The starting design was a 72-residue minibinder modelled against a transcriptional regulator of the IclR family from Rhodobacterales. All structures and outcomes here were computed, and none was measured experimentally.

Target sequence: MQSPLTERYRLGSKLIKLGNAAISSSDIASIASQPMRALRDRCDQAVILGQVEEGGIRIVTTFSGNAAVEVGVRPGSALEFSTSAQGKMAMAFMSEENRNRFLDRPLPEATPYSVTDPDTLRQHLAEIRERGWADAPNETAVGLNALAFPVLGASGELAGTLAIVGLTQFIQTPPDSDQIRAVGATAQEISNALGYQGPLPGNWH

Starting binder: SIYLKPGKSNIEEAKETLEEYERLLDEQEKEAKKNNLKPEREKIKERKEFLKKIKKGVDKGDTKVEADLDDR

A model of the two together, with the target as the first chain:
Amino acid sequence: MQSPLTERYRLGSKLIKLGNAAISSSDIASIASQPMRALRDRCDQAVILGQVEEGGIRIVTTFSGNAAVEVGVRPGSALEFSTSAQGKMAMAFMSEENRNRFLDRPLPEATPYSVTDPDTLRQHLAEIRERGWADAPNETAVGLNALAFPVLGASGELAGTLAIVGLTQFIQTPPDSDQIRAVGATAQEISNALGYQGPLPGNWH
Amino acid sequence: SIYLKPGKSNIEEAKETLEEYERLLDEQEKEAKKNNLKPEREKIKERKEFLKKIKKGVDKGDTKVEADLDDR
């Protein structure tokens, strides 16, 4: 058996100790690499892949874009749950119990556009679940937006989040339908490679 | 960390994009001042400082300059 990534098996990761369903950051990054580069080449924006951690979204791999002015996120960075498109995408997939736990705590205000009202955020999360994608215009930083989709594992669990990130001049509110379909198709491809069967959720198709 | 840099392509488009972003930051600074939001004003001022460095680099044809947007 090929052990492609030593971190998964040598460090006593809690994910490894809890069972086989865990997908290491190295495994998803390897599987997603070519689809992410193709997405970057199609959309010209930086493409980022994240995974849920206790306090937010950890960025596990990125590919720089080709936009006139590029916005990106360095690998190893963490994004807040409530102020980032990837974080809100992940919150939309959380159990109601976990979601309510986060919403019962003060929500950070990274910018004046960050959503700090839990009822408003809950409404946005419901819309994200219905359409299947998240954005966060000006919410992480003024002038920035992102467009995020879920990456699902074989059992339908959230294995990661895929996003493009850029200036609001390039990722508008709402994002162009071509951007939505391109990011969605890429997330679908990565999810299929992880063993997920069926279409990704939402009416974005 | 979140970063911003000019792309490898059209320098004129990069200049126009940076000018539009600077205008947005100027508007946000005015709103933060009007609403007495001191921490937000300081964040915006820091981003404008980084933007000045990037614009100066682009004016000289240097596309390797970049700035962090989320930590200063």

The binder laid its first strand along target residues 69 to 73, with backbone hydrogen bonds from Y3 to target G72 and from K5 to target E70. Its S1 and G7 extended the pairing to target R74 and A68. In helix 1, T17 and L18 covered target V69, while Y21, L24, L25 and Q28 gathered around the loop carrying target V142. Helix 2 reached the loop at target A110 and P112. Near the binder's C-terminus, E66 and D68 formed salt bridges with target R74, and L69 rested on target L144.

Each round made substitutions in the incumbent, the best design up to that point, and was judged against it.

## Round 1: Y3M and E40D

Together, Y3M and E40D were predicted to be severely damaging. The binder's Y3 had lain across target G72, V73 and R74 and hydrogen-bonded to target E70, while its E40 had touched target P112. Methionine lacks the ring and hydroxyl, and aspartate has a shorter reach. No reliable pose emerged, and either loss could have contributed.

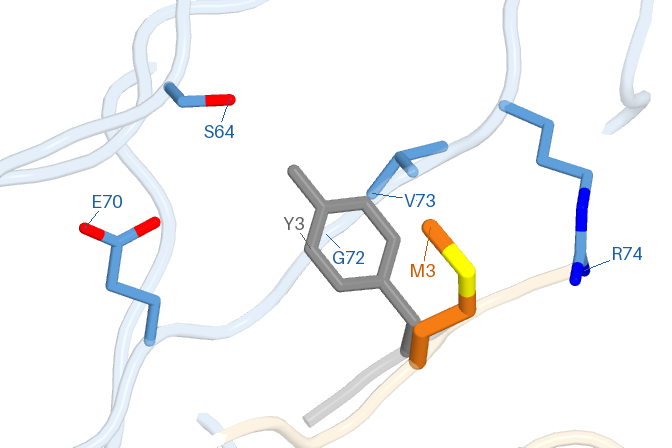
Y3M near target E70, G72, V73 and R74, with the old side chain gray, the new one orange and target residues blue. Throughout, dashed lines are the polar contacts of just the one model drawn; only those that persist from model to model count as bonds in the text.

## Round 2: Y21L

Y21L was computed to be unfavorable. In helix 1, the tyrosine had hydrogen-bonded to the backbone of target V142 and pressed against target G143. Leucine offers neither a polar tip nor a flat ring, which may explain why the binder could no longer be placed with confidence.

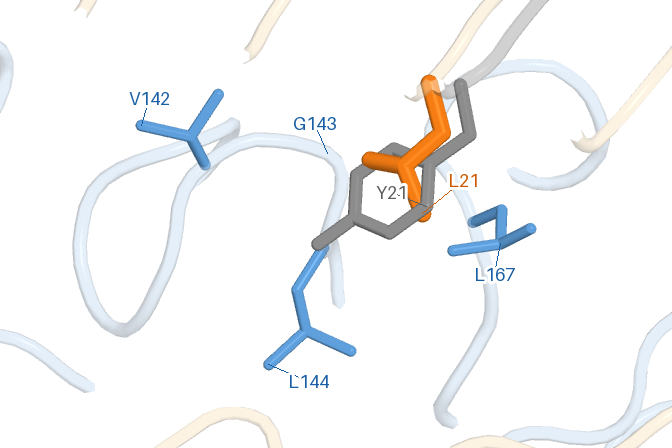
Y21L beside target V142, G143, L144 and L167.

## Round 3: L4H and P6L

The prediction for L4H with P6L was heavily damaging. On the binder's strand, L4 had leaned on target V69, and P6 had only grazed target A68 and V69. The variant had no dependable pose. A polar histidine may have suited that hydrophobic spot poorly, or removing proline may have loosened the end of the strand.

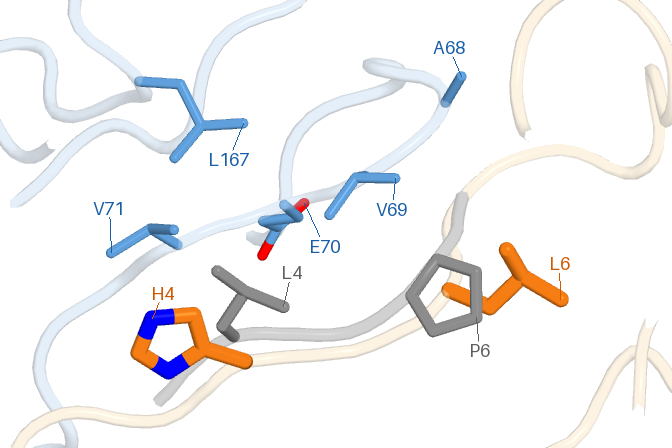
L4H and P6L near target A68, V69, V71 and L167.

## Round 4: Y3N

On its own, Y3N was predicted to be highly damaging, and it left the binding mode uncertain. Asparagine can form hydrogen bonds, but it is too small to cover target G72 through R74 as tyrosine had. The strand pairing probably needed a broad side chain on top of it.

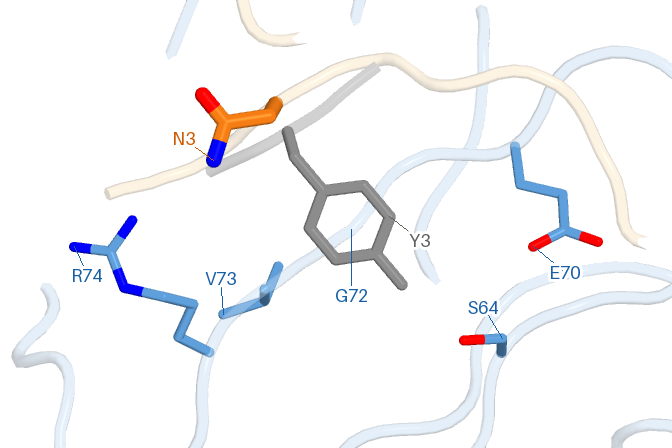
Y3N opposite target E70, G72, V73 and R74.

## Round 5: S1Q and Y3M

Combining S1Q with Y3M was computed to be strongly unfavorable. The binder's S1 had made hydrogen bonds with target R74 and S77. Once again, a design without the ring at position 3 gave no trustworthy pose, which cast suspicion on Y3M and left the effect of glutamine unknown.

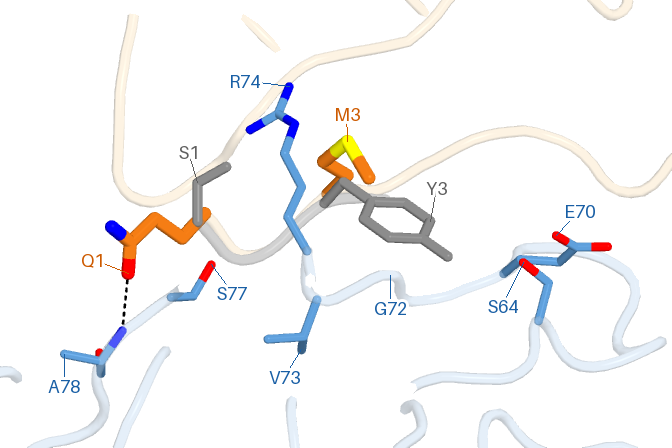
S1Q and Y3M alongside target E70, G72, R74 and S77.

## Round 6: K5R and E20Q

K5R and E20Q were jointly predicted to be advantageous, and both entered the incumbent. R5 kept the backbone pairing with target E70 and added a salt bridge to it, plus a hydrogen bond to target S64. Q20 lay against target Q169 as the glutamate had, and the binder's L4 gained contact with target L167. Arginine's ability to engage several partners was a plausible source of the gain, though it was not tested alone.

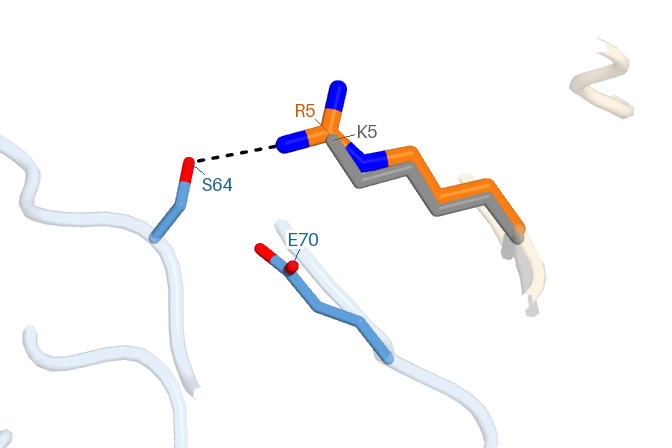
K5R with target S64 and E70.

## Round 7: L4I and L18E

The pair L4I and L18E was predicted to be very damaging. Both binder leucines had contacted target V69, with L4 also reaching target L167, and the variant could not be positioned reliably. Isoleucine preserves hydrophobic character, whereas glutamate brings a charge to a nonpolar patch, so L18E seemed the likelier cause.

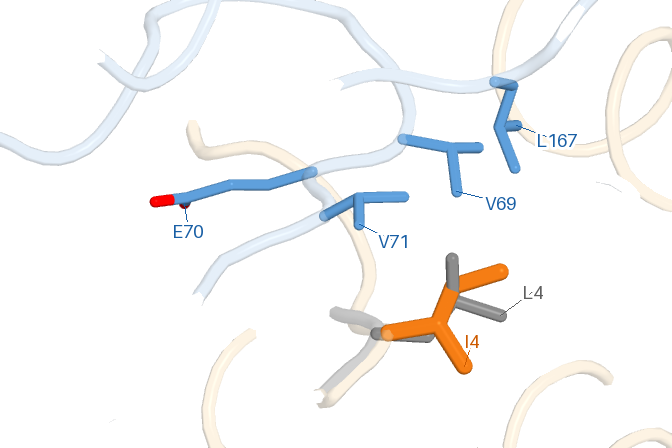
L4I near target V69, V71 and L167.

## Round 8: L4F and D68T

An unfavorable result was computed for L4F with D68T. The larger F4 traded target V69 for target V71 and L144, while keeping target L167. The neutral T68 lost the salt bridge to target R74, and the binder's I2 came away from target T140. Either the added bulk or the missing charge could have been responsible.

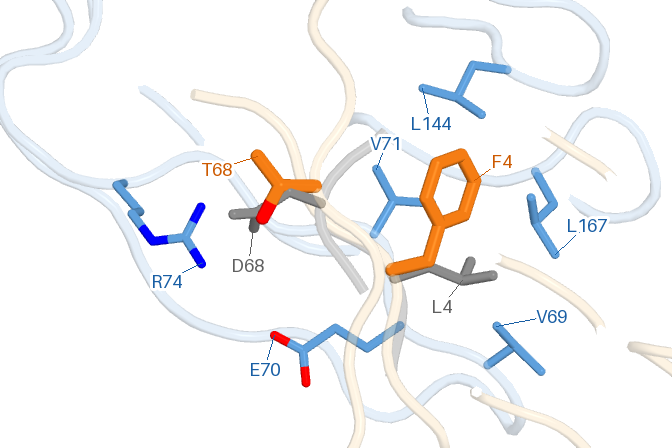
L4F and D68T among target V69, V71, R74, L144 and L167.

## Round 9: L4I

Alone, L4I was predicted to be tolerated, with no clear change, and it was not retained. Isoleucine stayed on target V69 and exchanged target L167 for V71, apparently an even trade of hydrophobic contacts. Since the incumbent was the same as in round 7, this pointed to L18E as the source of the damage there.

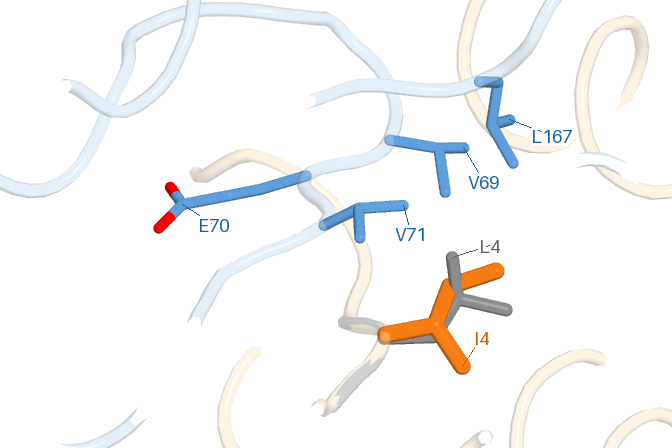
L4I against target V69, V71 and L167.

## Round 10: L4I and R47Q

Pairing L4I with R47Q was computed to be favorable, and both were carried forward. In helix 2, R47 had only skimmed target A141 and V142, but Q47 formed a hydrogen bond to the V142 backbone. The binder's L25 also settled against that valine, although its E40 drew near the like-charged target E109. I4 made only light contact and had been neutral alone, so the gain probably came from the glutamine.

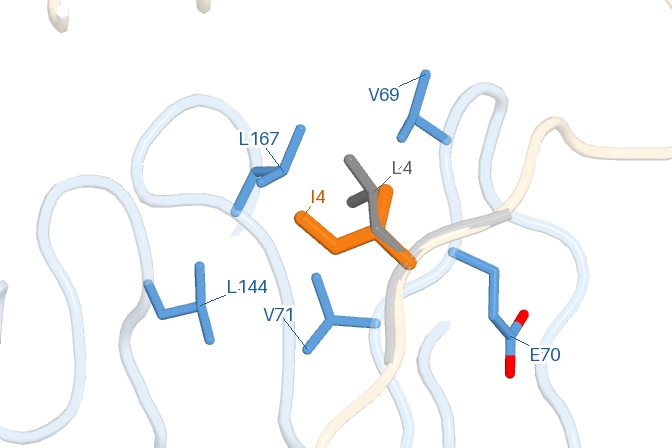
L4I with target V69, V71, L144 and L167.

## Round 11: I2T and N10K

I2T plus N10K was predicted to be severely damaging. Position 2 shifted from target T140 to L144. K10, replacing a residue with no stable contact, hydrogen-bonded to the backbone of target N66 and lay on target A68. Meanwhile, binder E13, L24 and L69 lost their contacts with target A68, V142 and L144, respectively. The new interactions appeared to come at the expense of established ones.

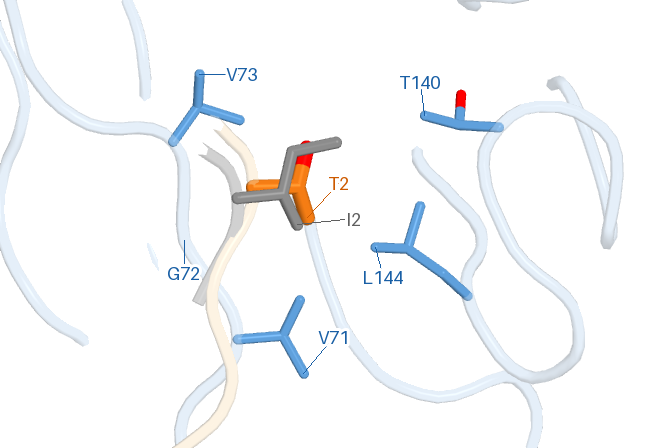
I2T near target V71, V73, T140 and L144.

## Round 12: I2T and Q20D

With I2T and Q20D, the computed effect was unfavorable. The smaller, more polar T2 gave up target T140 and merely brushed the target strand and L144. The short D20 nearly lost touch with target Q169. Thinner packing at both sites may have outweighed a hydrogen bond gained between binder S1 and target R74.

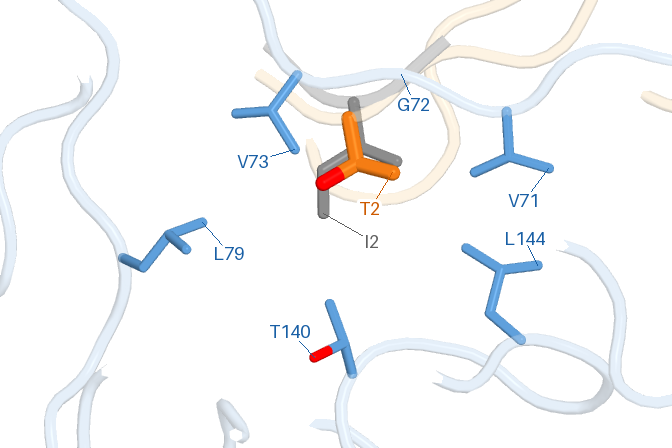
I2T surrounded by target V71, V73, L79, T140 and L144.

## Round 13: Y3H and Q47N

Y3H with Q47N was predicted to be damaging. H3 kept the strand pairing and hydrogen-bonded to target E70 and G72, but lost contact with target V73. N47, one methylene shorter than glutamine, no longer reached the backbone of target V142. Either loss could have mattered. Histidine was the only replacement tried at position 3 that preserved a pose, consistent with a preference for a ring.

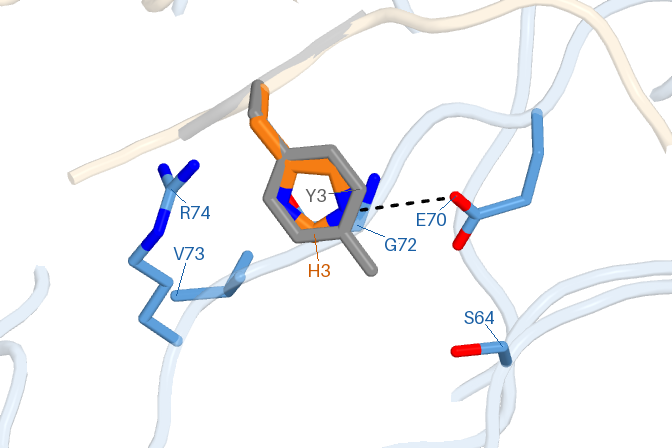
Y3H facing target E70, G72, V73 and R74.

## Round 14: S1E and L69Y

The combination of S1E and L69Y was predicted to be advantageous and became the incumbent. The binder's Y69 kept leucine's contact with target L144 and extended to target A141, while its Y3 regained a hydrogen bond to target E70. E1 stayed paired with the backbone of target R74 but lost the hydrogen bond to target S77. The broader coverage by tyrosine looked the more likely benefit.

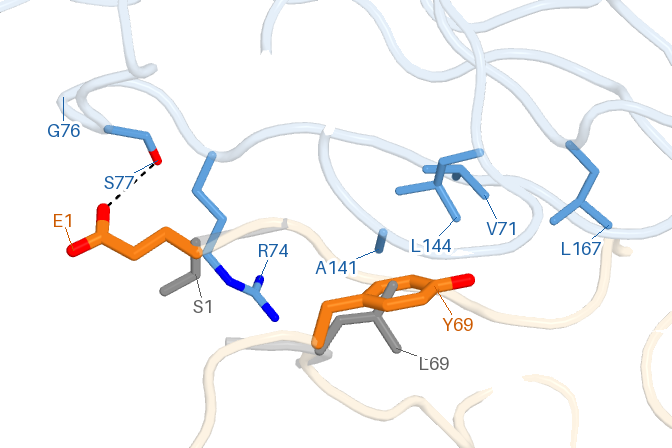
S1E and L69Y with target R74, S77, A141 and L144.

## Round 15: I2T and N10K

On this incumbent, I2T and N10K were computed to be strongly unfavorable. The faint contacts of position 2 with target L79 and T140 disappeared. K10 again took up target N66 and A68, and binder E13 again lost A68, although helix 2 gained some packing. Displacement by lysine may have contributed, since I2T had done less harm alongside Q20D, but neither substitution was tested singly.

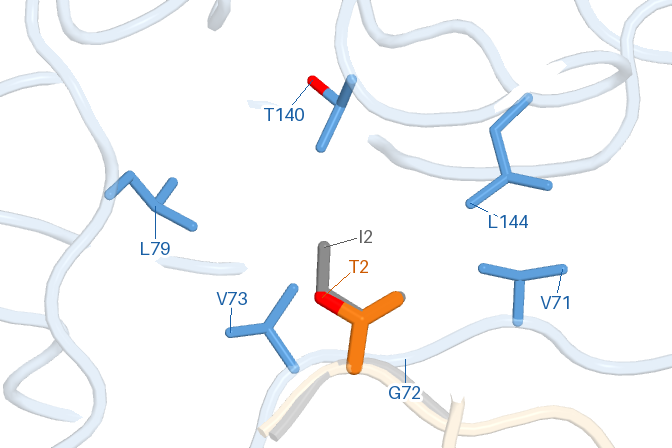
I2T beside target V71, V73, L79, T140 and L144.

## Round 16: E1S

The reversion E1S was computed to be favorable and was kept. Serine retained the backbone pairing with target R74, added another hydrogen bond to it and restored the one to target S77. A small hydroxyl seemed to fit better than a long acid, even beside an arginine. The result also credited the gain in round 14 to L69Y.

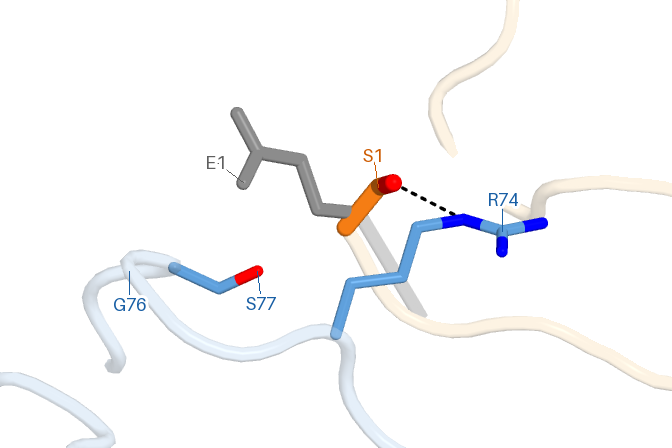
E1S next to target R74, G76 and S77.

## Round 17: G7N and K43H

G7N and K43H together were predicted to be tolerated, with no real gain, and neither was adopted. N7 kept the backbone bond to target A68 and added packing there. H43 exchanged a hydrogen bond to the backbone of target A110 for contacts with target T111, P112 and V142. Helix 1 gained contacts elsewhere, but binder Y21 and L24 lost packing on target V142, and R5 lost target S64. The changes seemed to cancel.

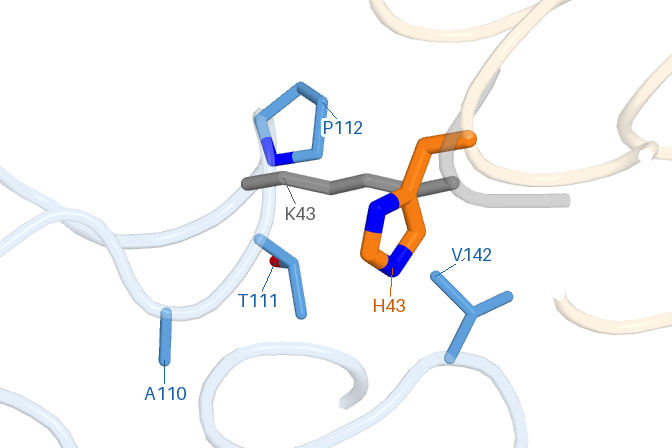
K43H near target A110, T111, P112 and V142, with the old binder superposed on the new pose.

## Round 18: G7N and E49K

For G7N with E49K, the prediction was damaging. N7 added hydrogen bonds to the backbone of target N66 and A67, while binder I4 lost target V71. Position 49 in helix 2 had no lasting contact with the target as either residue. The contacts did not readily explain the decline.

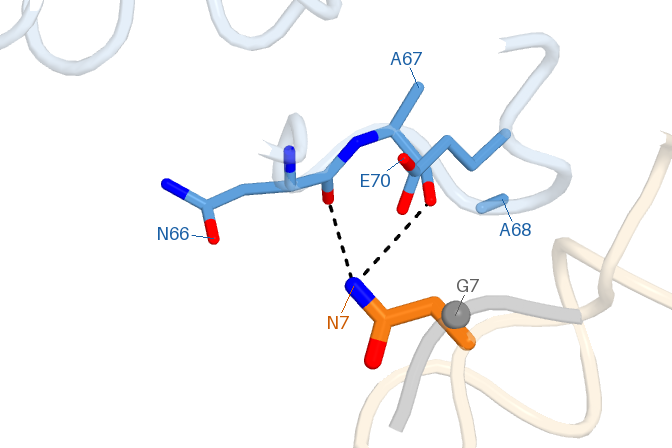
G7N by target N66, A67, A68 and E70.

## The resulting design

The best design overall was the incumbent from round 16, which carried L4I, K5R, E20Q, R47Q and L69Y. It had a confidently modelled interface and was predicted to be far better than the start.

Final binder: SIYIRPGKSNIEEAKETLEQYERLLDEQEKEAKKNNLKPEREKIKEQKEFLKKIKKGVDKGDTKVEADYDDR

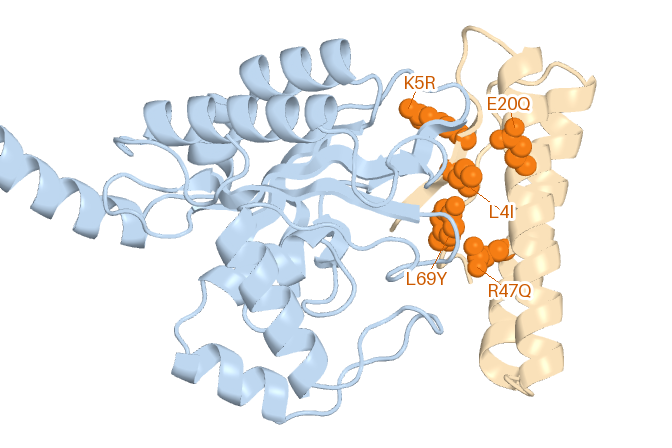
The final complex, with the target pale blue, the binder pale orange and the side chains that differ from the start as orange spheres.

## What this target wants

The predictions favored a binder strand paired along target A68 to R74. They preferred serine at binder position 1, tyrosine at 3 and leucine or isoleucine at 4. Arginine at 5, bridging target E70 and S64, was favored together with glutamine at 20.

Around target V142, they favored side chains long enough to hydrogen-bond to the loop's backbone, namely tyrosine at binder position 21 and glutamine at 47. Hydrophobic cover came from binder L18 on target V69, L24 and L25 on target V142, and Y69 across target A141 and L144. The acids at binder positions 66 and 68 complemented target R74 in the final model.

The clearest things to avoid were losing the ring at binder position 3, replacing Y21 with leucine and putting an acid at 18. Designs with threonine at 2, lysine at 10 or shortened side chains at 20, 47 or 68 also fared worse, though these were only tested in pairs. New contacts were not enough in themselves, and the predictions favored those that left the strand pairing and the hold on target V142 intact.